# Designing a minibinder for MraZ

How does a small helical protein grip a surface that mixes charge, exposed backbone and a greasy patch? This site on MraZ, a transcriptional regulator from Bacteroidota, offers arginines and lysines, loops and strands with hydrogen-bonding groups to satisfy, and a phenylalanine among them.

The target sequence: MSTFIGKYEAKADVKGRVFIPSVYRKILPEGERDRLVMRKDADNDCLILYPESIWNKKIEELKANLDEWDAEDQLLLMQFVSDAEWLDIDSQGRVLISRKYLGVIGIENNEVLFVGMMDRFAVWGRSRYQQAMLSASDFAVKLKEKMTKKTE

The starting binder, 93 residues long: QPRPASEYVFELADVLLRAGRTPEERRARGLTDEENDLFNRAAVNNDLAALEEALRLAHERVGEPMSEEEQRLLEQFRQQRQAEQDYAYYYNQ

A model of the two together, with the target as the first chain:
């Protein structure tokens, strides 16, 4: 069971190489430690990194909600998949994220933040992460509201 | 243009790896989890002690002394790290 939690700082070099936190690399399933799938998030200024098996599950879930015989649905699937790319993890534990993608997510001072998302994890620029996150008090209030409705 | 100190951390990881002449030797020169964490800490925080420990562990594991190229890169890291610390102090007065 792969569970990515926490936040971990990293640094990009001039080429866009970033060390993956070892706590995340250890969590990757056996036989899935050579590469990840990367996709720019549609809603946030972050990149989403998937273990291969989790990506495959996501694709199957997406396919289950789309009509195989509907042309518009198949274009949605095509776009989702075509916007993703493989990231190889080298023997030093690094991935290469293009400077274009690092620019799109607004990194500053080559500072990268890895953020766990349970079965996947995200790459953020620090300032964009801080702008996207709720204050501690707003977070507590909104979470309690969702948990109260769910238990009803 | 001066290179950020962290660039020397990445270059040291490359030099360690490329000393392997075969795919098998290069695989053996891959960083362990402990070494990887220390390299990352060095890159993020310009942590000289972490970088020195990572290099010590890696060279003990591969059974070779640190090369002259690695020694020069480590010294360049020290120098640039100091320059960046000096700049940060001045800017934050």
């Amino acid at each position: 069971m792969s569970t990515f939690i926490g936040k971990y700082e990293a640094k990009a070099d001039v080429k866009g190489r970033v060390f993956i936190p070892s706590v995340y690399r250890k969590i990757l399933p056996e036989g899935e430690r050579d590469r990840l799938v990367m996709r720019k998030d549609a809603d946030n200024d972050c990149l989403i990194l998937y273990p291969e098996s989790i990506w495959n599950k996501k694709i199957e879930e997406l396919k289950a909600n789309l009509d195989e015989w509907d042309a518009e649905d198949q274009l949605l699937l095509m776009q989702f998949v075509s916007d993703a790319e493989w990231l190889d993890i080298d023997s030093q534990g690094r991935v290469l994220i293009s400077r274009k993608y690092l620019g799109v997510i607004g990194i500053e001072n080559n500072e990268v933040l890895f953020v766990g998302m349970m079965d996947r994890f995200a790459v953020w620029g620090r300032s964009r992460y801080q702008q996207a996150m709720l204050s501690a008090s707003d977070f507590a209030v909104k979470l309690k509201e969702k948990m109260t409705k769910k238990t009803e | 243009q001066p290179r950020p100190a962290s660039e020397y951390v990445f270059e040291l990881a490359d030099v360690l790896l490329r000393a392997g002449r075969t795919p098998e030797e290069r695989r053996a020169r891959g960083l362990t989890d402990e070494e990887n964490d220390l390299f990352n800490r060095a890159a993020v925080n310009n942590d000289l002690a972490a970088l020195e420990e990572a290099l010590r562990l890696a060279h003990e594991r591969v059974g070779e002394p640190m090369s002259e190229e690695e020694q020069r890169l480590l010294e360049q890291f020290r120098q640039q790290r100091q320059a960046e610390q000096d700049y940060a102090y001045y800017y934050n007065q």

All structures and binding effects here are computed, and none is a laboratory measurement. Each round makes one substitution in the binder and compares it with the parent sequence, the best design up to that point.

## The polar contacts of helices 1 and 3

Round 1. Up, down, or flat: predicted binding after N36->D?

Result: Down, sharply. Binder N36, in helix 3, hydrogen-bonds to target R25 and to the backbone of target Q92. Aspartate makes a salt bridge with R25 but loses the Q92 bond, as does binder L31. A charge in this partly enclosed spot may cost more than the salt bridge repays.

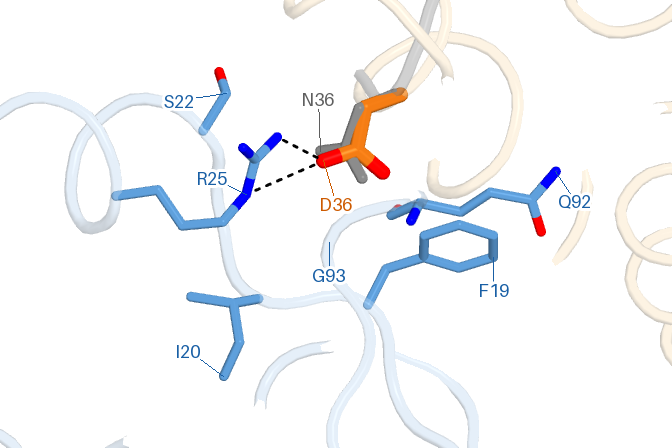
N36->D near target R25 and Q92, with the old side chain gray, the new one orange and target residues blue. Each close-up shows one of several predicted models, with close polar atoms joined by dashes; the discussion ignores those that don't recur across predictions.

Round 2. True or false: relative to the parent sequence, D14->P is predicted to favor binding.

Result: False; it is predicted to disfavor binding greatly. Binder D14 forms salt bridges with target R17 and R94, whereas the variant cannot be placed reliably on the target. Proline removes the charge and probably distorts helix 1 too.

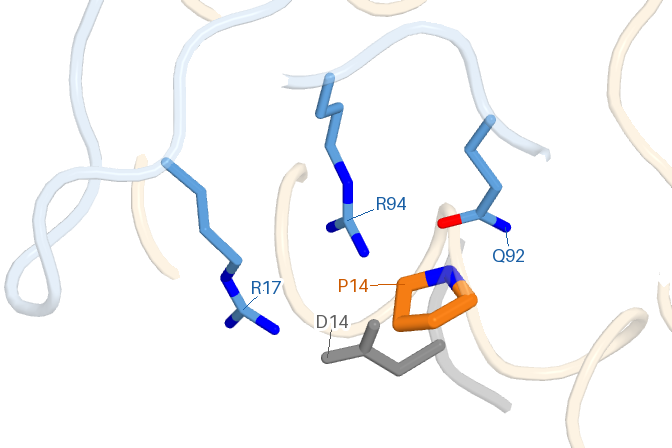
D14->P beside target R17, Q92 and R94.

Round 3. Answer with up, down, or flat: how does N40->W affect modelled binding?

Result: Down, by a wide margin. Binder N40, in helix 3, bonds to the backbone of target E9 and rests against target F19. With tryptophan, the model finds no trustworthy arrangement of the complex, suggesting that the ring is too large.

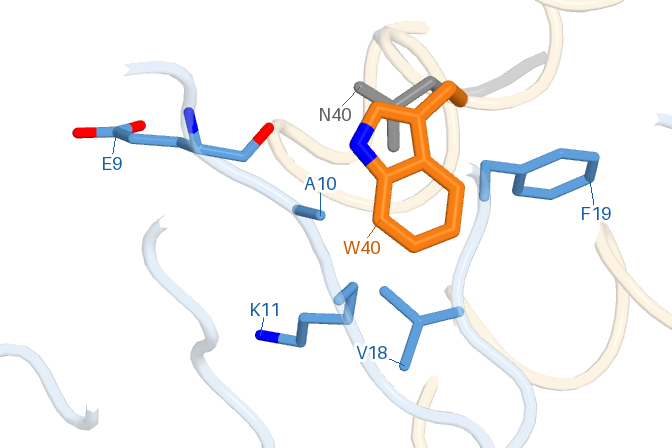
N40->W laid onto the parent's pose, near target E9, A10 and F19.

Round 4. Does the N36->S variant show enhanced predicted affinity over the parent sequence?

Result: Yes, enhanced. Serine keeps both hydrogen bonds, to target R25 and the target Q92 backbone, while binder D37 settles against target S22. A smaller neutral residue may let helix 3 sit closer. This variant becomes the parent sequence.

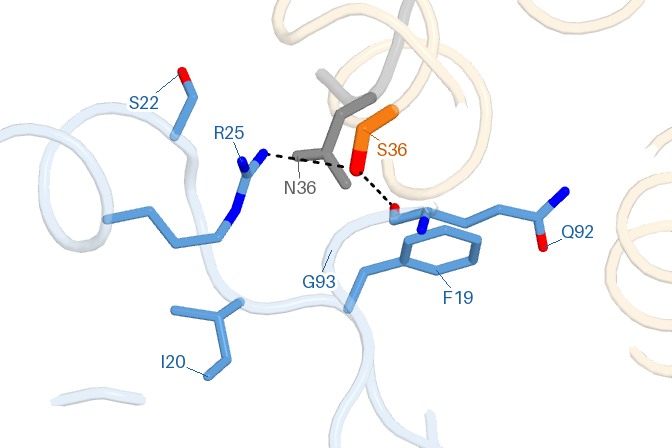
N36->S among target S22, R25 and Q92.

## Helix 4 and the helical faces along the target's strands

Round 5. Up, down, or flat: predicted binding after H59->N?

Result: Flat. Neither residue at this helix 4 position keeps contact with the target, which probably explains the indifference. The parent stays.

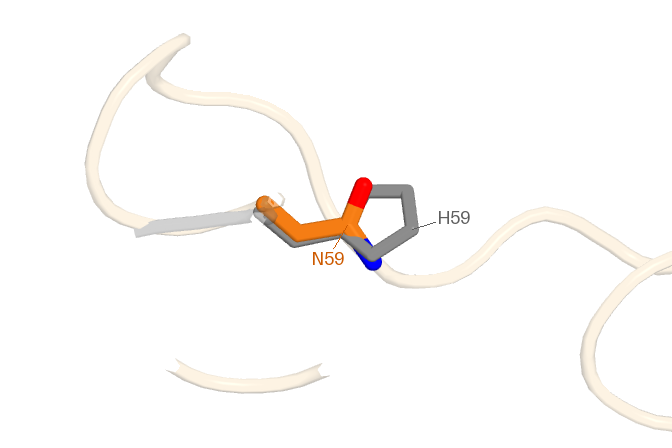
H59->N, with no target residue close enough to draw.

Round 6. True or false: A43->M would favor binding in the model.

Result: False; modelled binding falls steeply. Binder A43, in helix 3, only grazes target K11. Methionine leans on that lysine, and binder S6 loses its own contact with it. The longer side chain may wedge the surfaces apart.

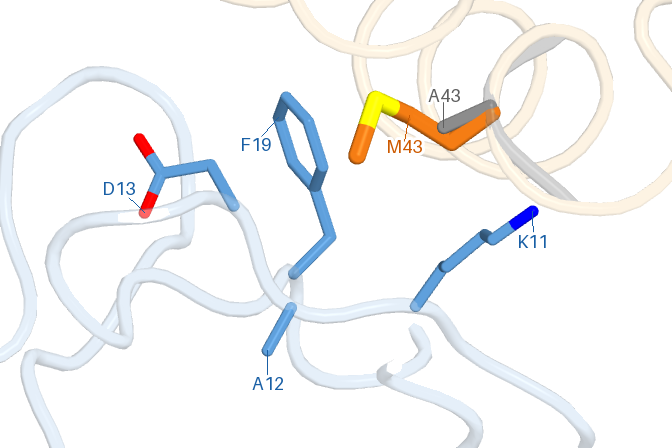
A43->M beside target K11, A12 and F19.

Round 7. Up, down, or flat: how does N40->H affect computed binding?

Result: Down. Histidine preserves the bond to the target E9 backbone and the contacts with target A10 and F19, and also reaches target P21. However, binder S6 leaves target K11, and binder D33 and D37 lose contacts with target S22. As with tryptophan, a ring here seems to crowd the fit.

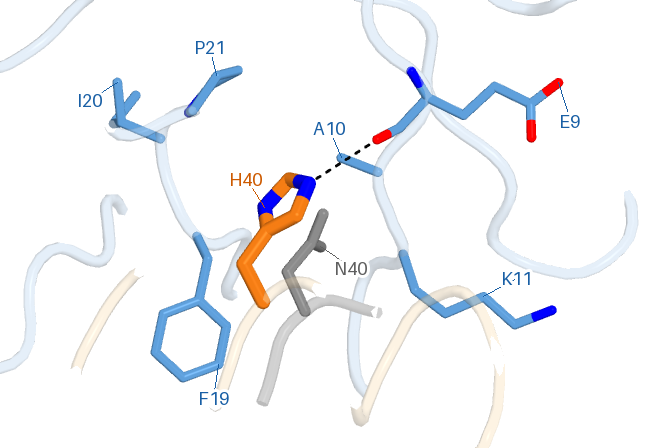
N40->H near target E9, A10, F19 and P21.

Round 8. Does A13->I enhance predicted affinity over the parent sequence?

Result: No, it is diminished. The backbone of binder A13 hydrogen-bonds to target Q92. Isoleucine gives this up and touches target F19, while binder E7 loses its contact with target D13 and its bond to the target V14 backbone. The extra bulk plausibly shifts helix 1.

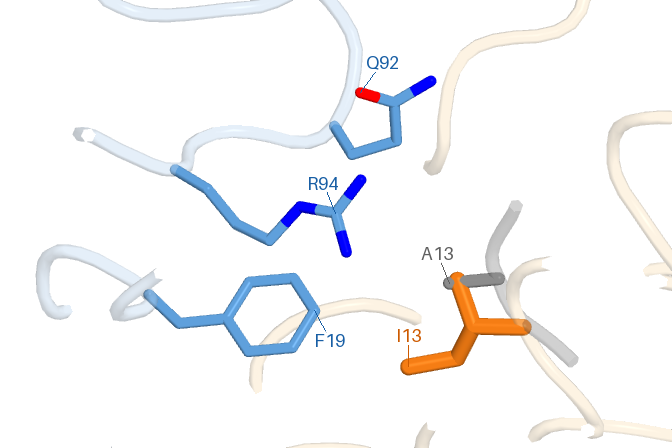
A13->I beside target F19, Q92 and R94.

Round 9. Up, down, or flat: modelled binding after E7->I?

Result: Down, heavily. Binder E7, in helix 1, lies against target D13 and V14 and bonds to the V14 backbone. Isoleucine removes the like-charge pairing with D13 but only brushes V14, and binder F10 loses touch with target R17. The glutamate's hold on this loop apparently outweighs any repulsion.

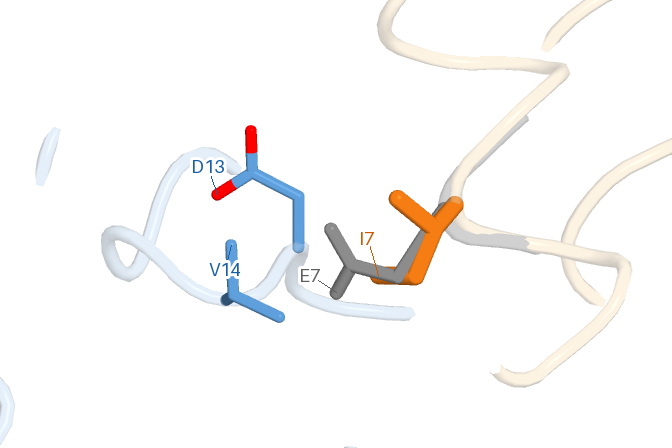
E7->I next to target D13 and V14.

## The binder's loop and the residues around target F19

Round 10. True or false: relative to the parent sequence, G30->A is expected to favor binding.

Result: True. Binder G30, in a loop, scarcely reaches target S91, whereas alanine's methyl group nestles against it. The backbone bond between binder L31 and S91 disappears, but the added contact, or a stiffer loop, may more than compensate. The parent sequence now carries G30->A + N36->S.

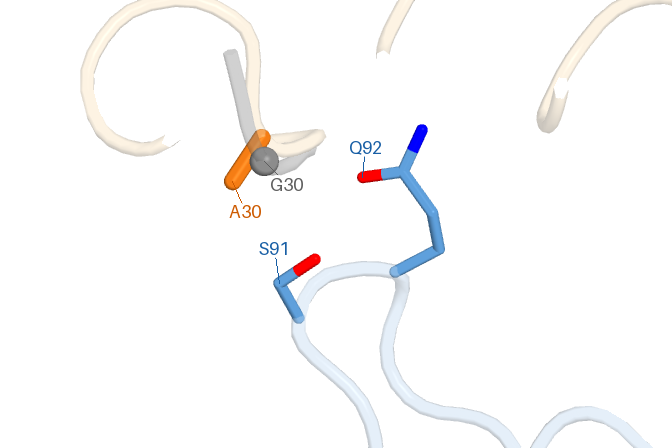
G30->A beside target S91 and Q92.

Round 11. Answer with up, down, or flat: how does F39->L affect predicted binding?

Result: Down. Both side chains meet target F19 from helix 3. With leucine, binder L31 regains its bond to target S91, but binder L17 loses contact with target Q92. A broad aromatic ring probably complements F19 better.

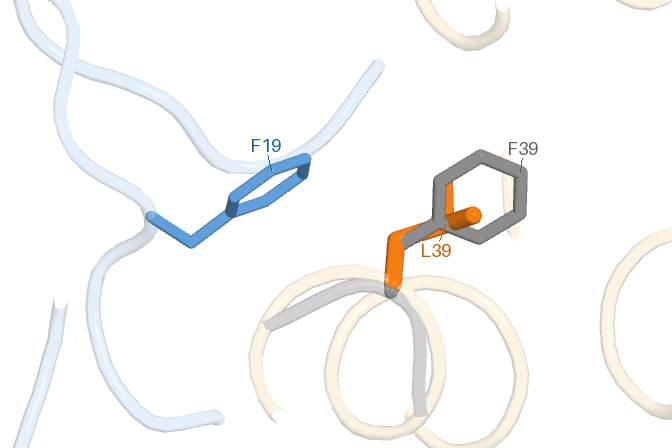
F39->L facing target F19.

Round 12. Does the F10->K variant show enhanced computed affinity?

Result: No, greatly diminished. Binder F10, in helix 1, touches target A12, D13, R17, F19 and R94. Lysine keeps several of these contacts and bonds to the target K11 backbone, but it brings a positive charge near two arginines. Repulsion and the cost of burying that charge are likely causes.

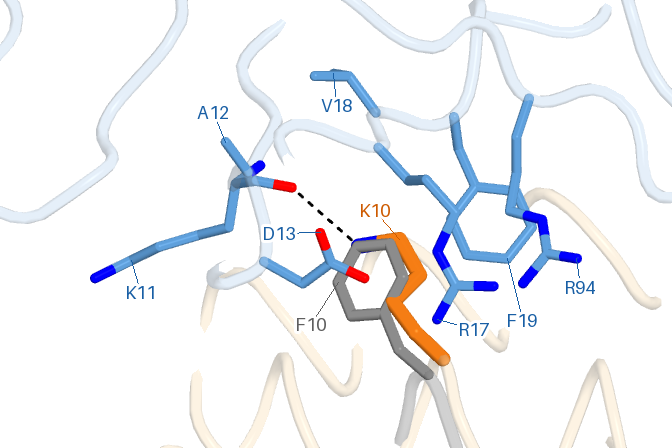
F10->K among target K11, D13, R17, F19 and R94.

Round 13. Up, down, or flat: predicted binding after A30->L?

Result: Flat. Leucine touches target S91 just as alanine does and finds no further partner, while binder S36 loses its bond to target Q92. A methyl group seems sufficient, and alanine stays.

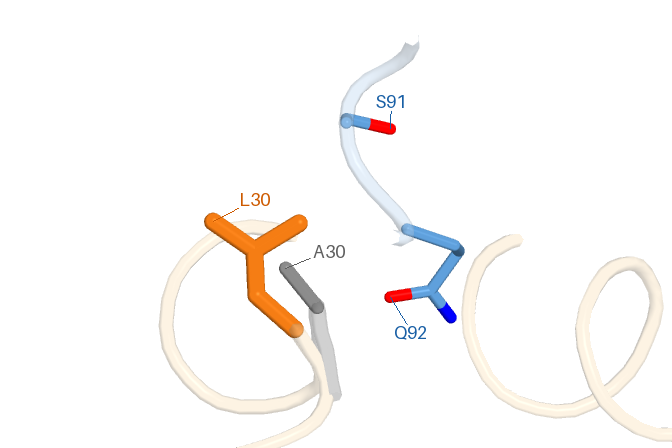
A30->L beside target S91 and Q92.

Round 14. True or false: F10->M would favor binding in the model.

Result: False; modelled binding is essentially unaffected. Methionine covers much the same patch, trading target A12 for V18 and adding a backbone bond to target R94. Taken with the lysine result, this suggests a need for nonpolar bulk, aromatic or not. The parent keeps F10.

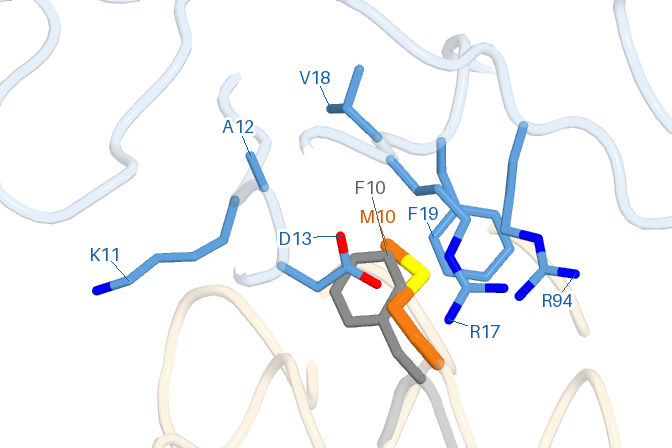
F10->M among target D13, R17, V18, F19 and R94.

Round 15. Up, down, or flat: how does S36->A affect expected binding?

Result: Flat. Alanine gives up the hydrogen bonds to target R25 and Q92 and touches target F19 instead. Small size and neutrality therefore seem to matter more here than those bonds. The parent keeps serine.

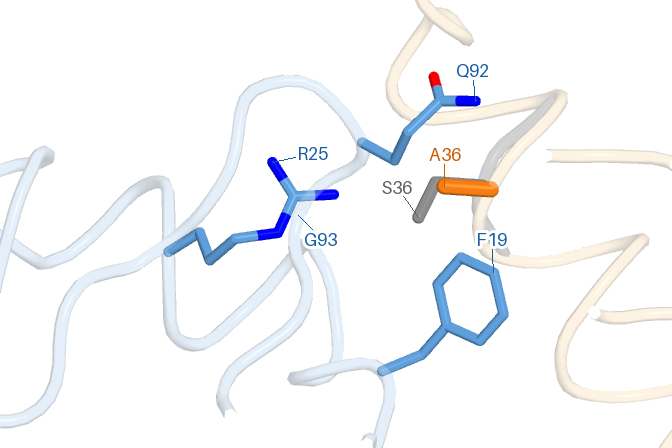
S36->A near target F19, R25 and Q92.

## The periphery and the face of helix 3

Round 16. Does R21->T enhance predicted affinity over the parent sequence?

Result: No, it is comparable. This binder loop position has no lasting target contact with either residue, so its charge seems to matter little. The substitution is not kept.

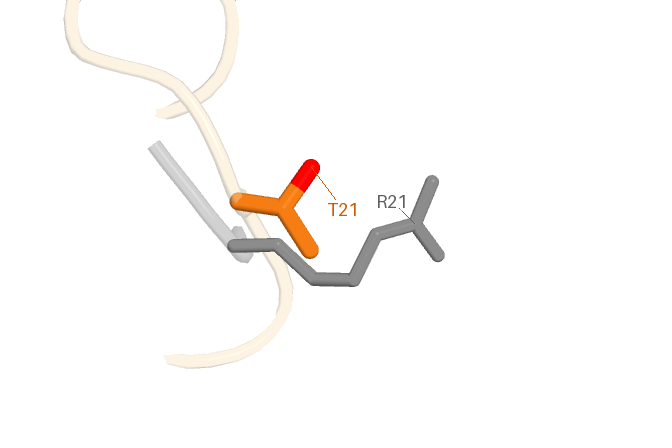
R21->T, with no target residue within drawing range.

Round 17. Up, down, or flat: computed binding after L16->G?

Result: Down. Binder L16 only skims target Q92, and glycine makes no stable contact. So small a loss hardly explains the drop; glycine may instead loosen helix 1.

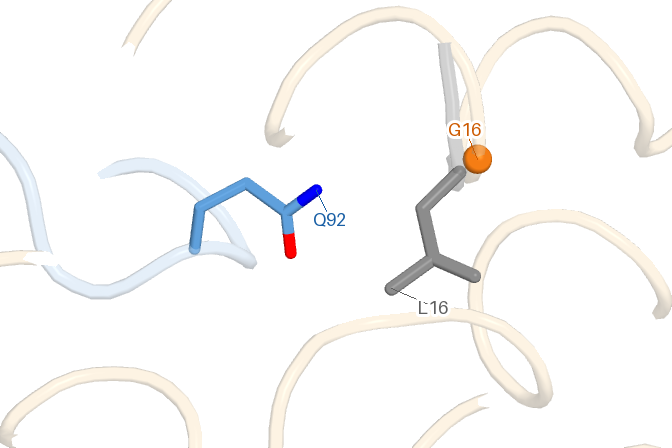
L16->G near target Q92.

Round 18. True or false: relative to the parent sequence, F39->I is predicted to favor binding.

Result: False; predicted binding is far weaker. Isoleucine still meets target F19, but binder E7 loses its grip on target D13 and V14, and binder D14 moves near the like-charged D13. Branching close to the backbone may make isoleucine an even poorer replacement for the ring than leucine.

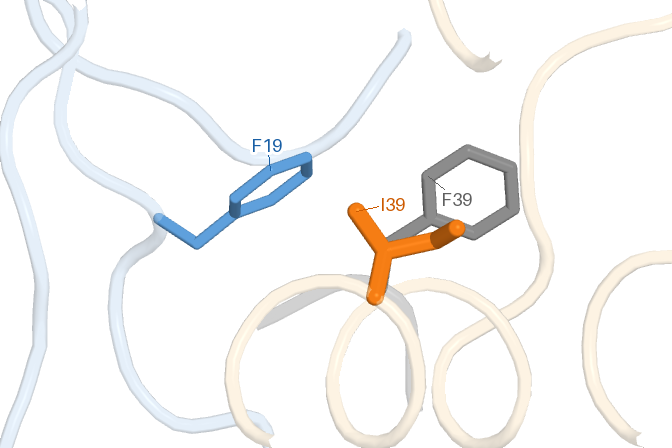
F39->I facing target F19.

## What this target wants from a binder

The best design is G30->A + N36->S, with a confidently modelled interface and far better predicted binding than the start.

Its sequence: QPRPASEYVFELADVLLRAGRTPEERRARALTDEESDLFNRAAVNNDLAALEEALRLAHERVGEPMSEEEQRLLEQFRQQRQAEQDYAYYYNQ

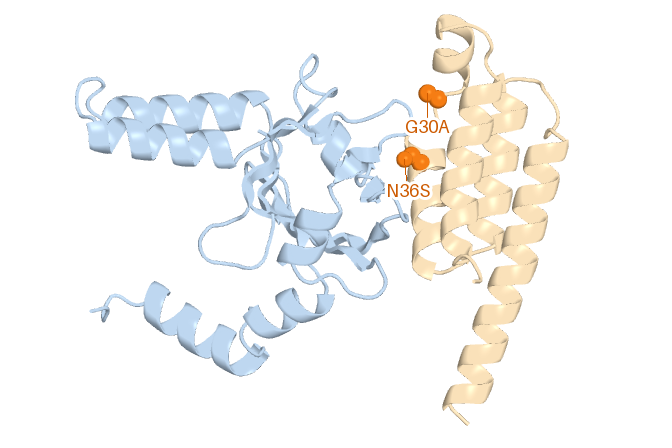
The final complex, with the target pale blue, the binder pale orange and the side chains that differ from the start as orange spheres.

The predictions favor a nonpolar center around target F19, built from phenylalanine at binder position 39 and phenylalanine or methionine at 10. Polar binder residues surround it: E7 holds the target V14 backbone, D14 pairs with target R17 and R94, and N40 bonds to the target E9 backbone. Binder D33 and D37, though never varied, engage the target helix bearing S22, R25 and K26.

Where the surfaces come close, the predictions favor small residues: alanine at binder positions 13 and 43, and serine or alanine at 36. At 30, alanine is preferred to glycine, and leucine adds nothing.

They disfavor lysine at binder position 10, aspartate at 36, rings at 40, leucine or isoleucine at 39, isoleucine at 7, and proline at 14 or glycine at 16 within helix 1. A new salt bridge or an extra nonpolar contact is no guarantee of better predicted binding, especially when it displaces contacts elsewhere.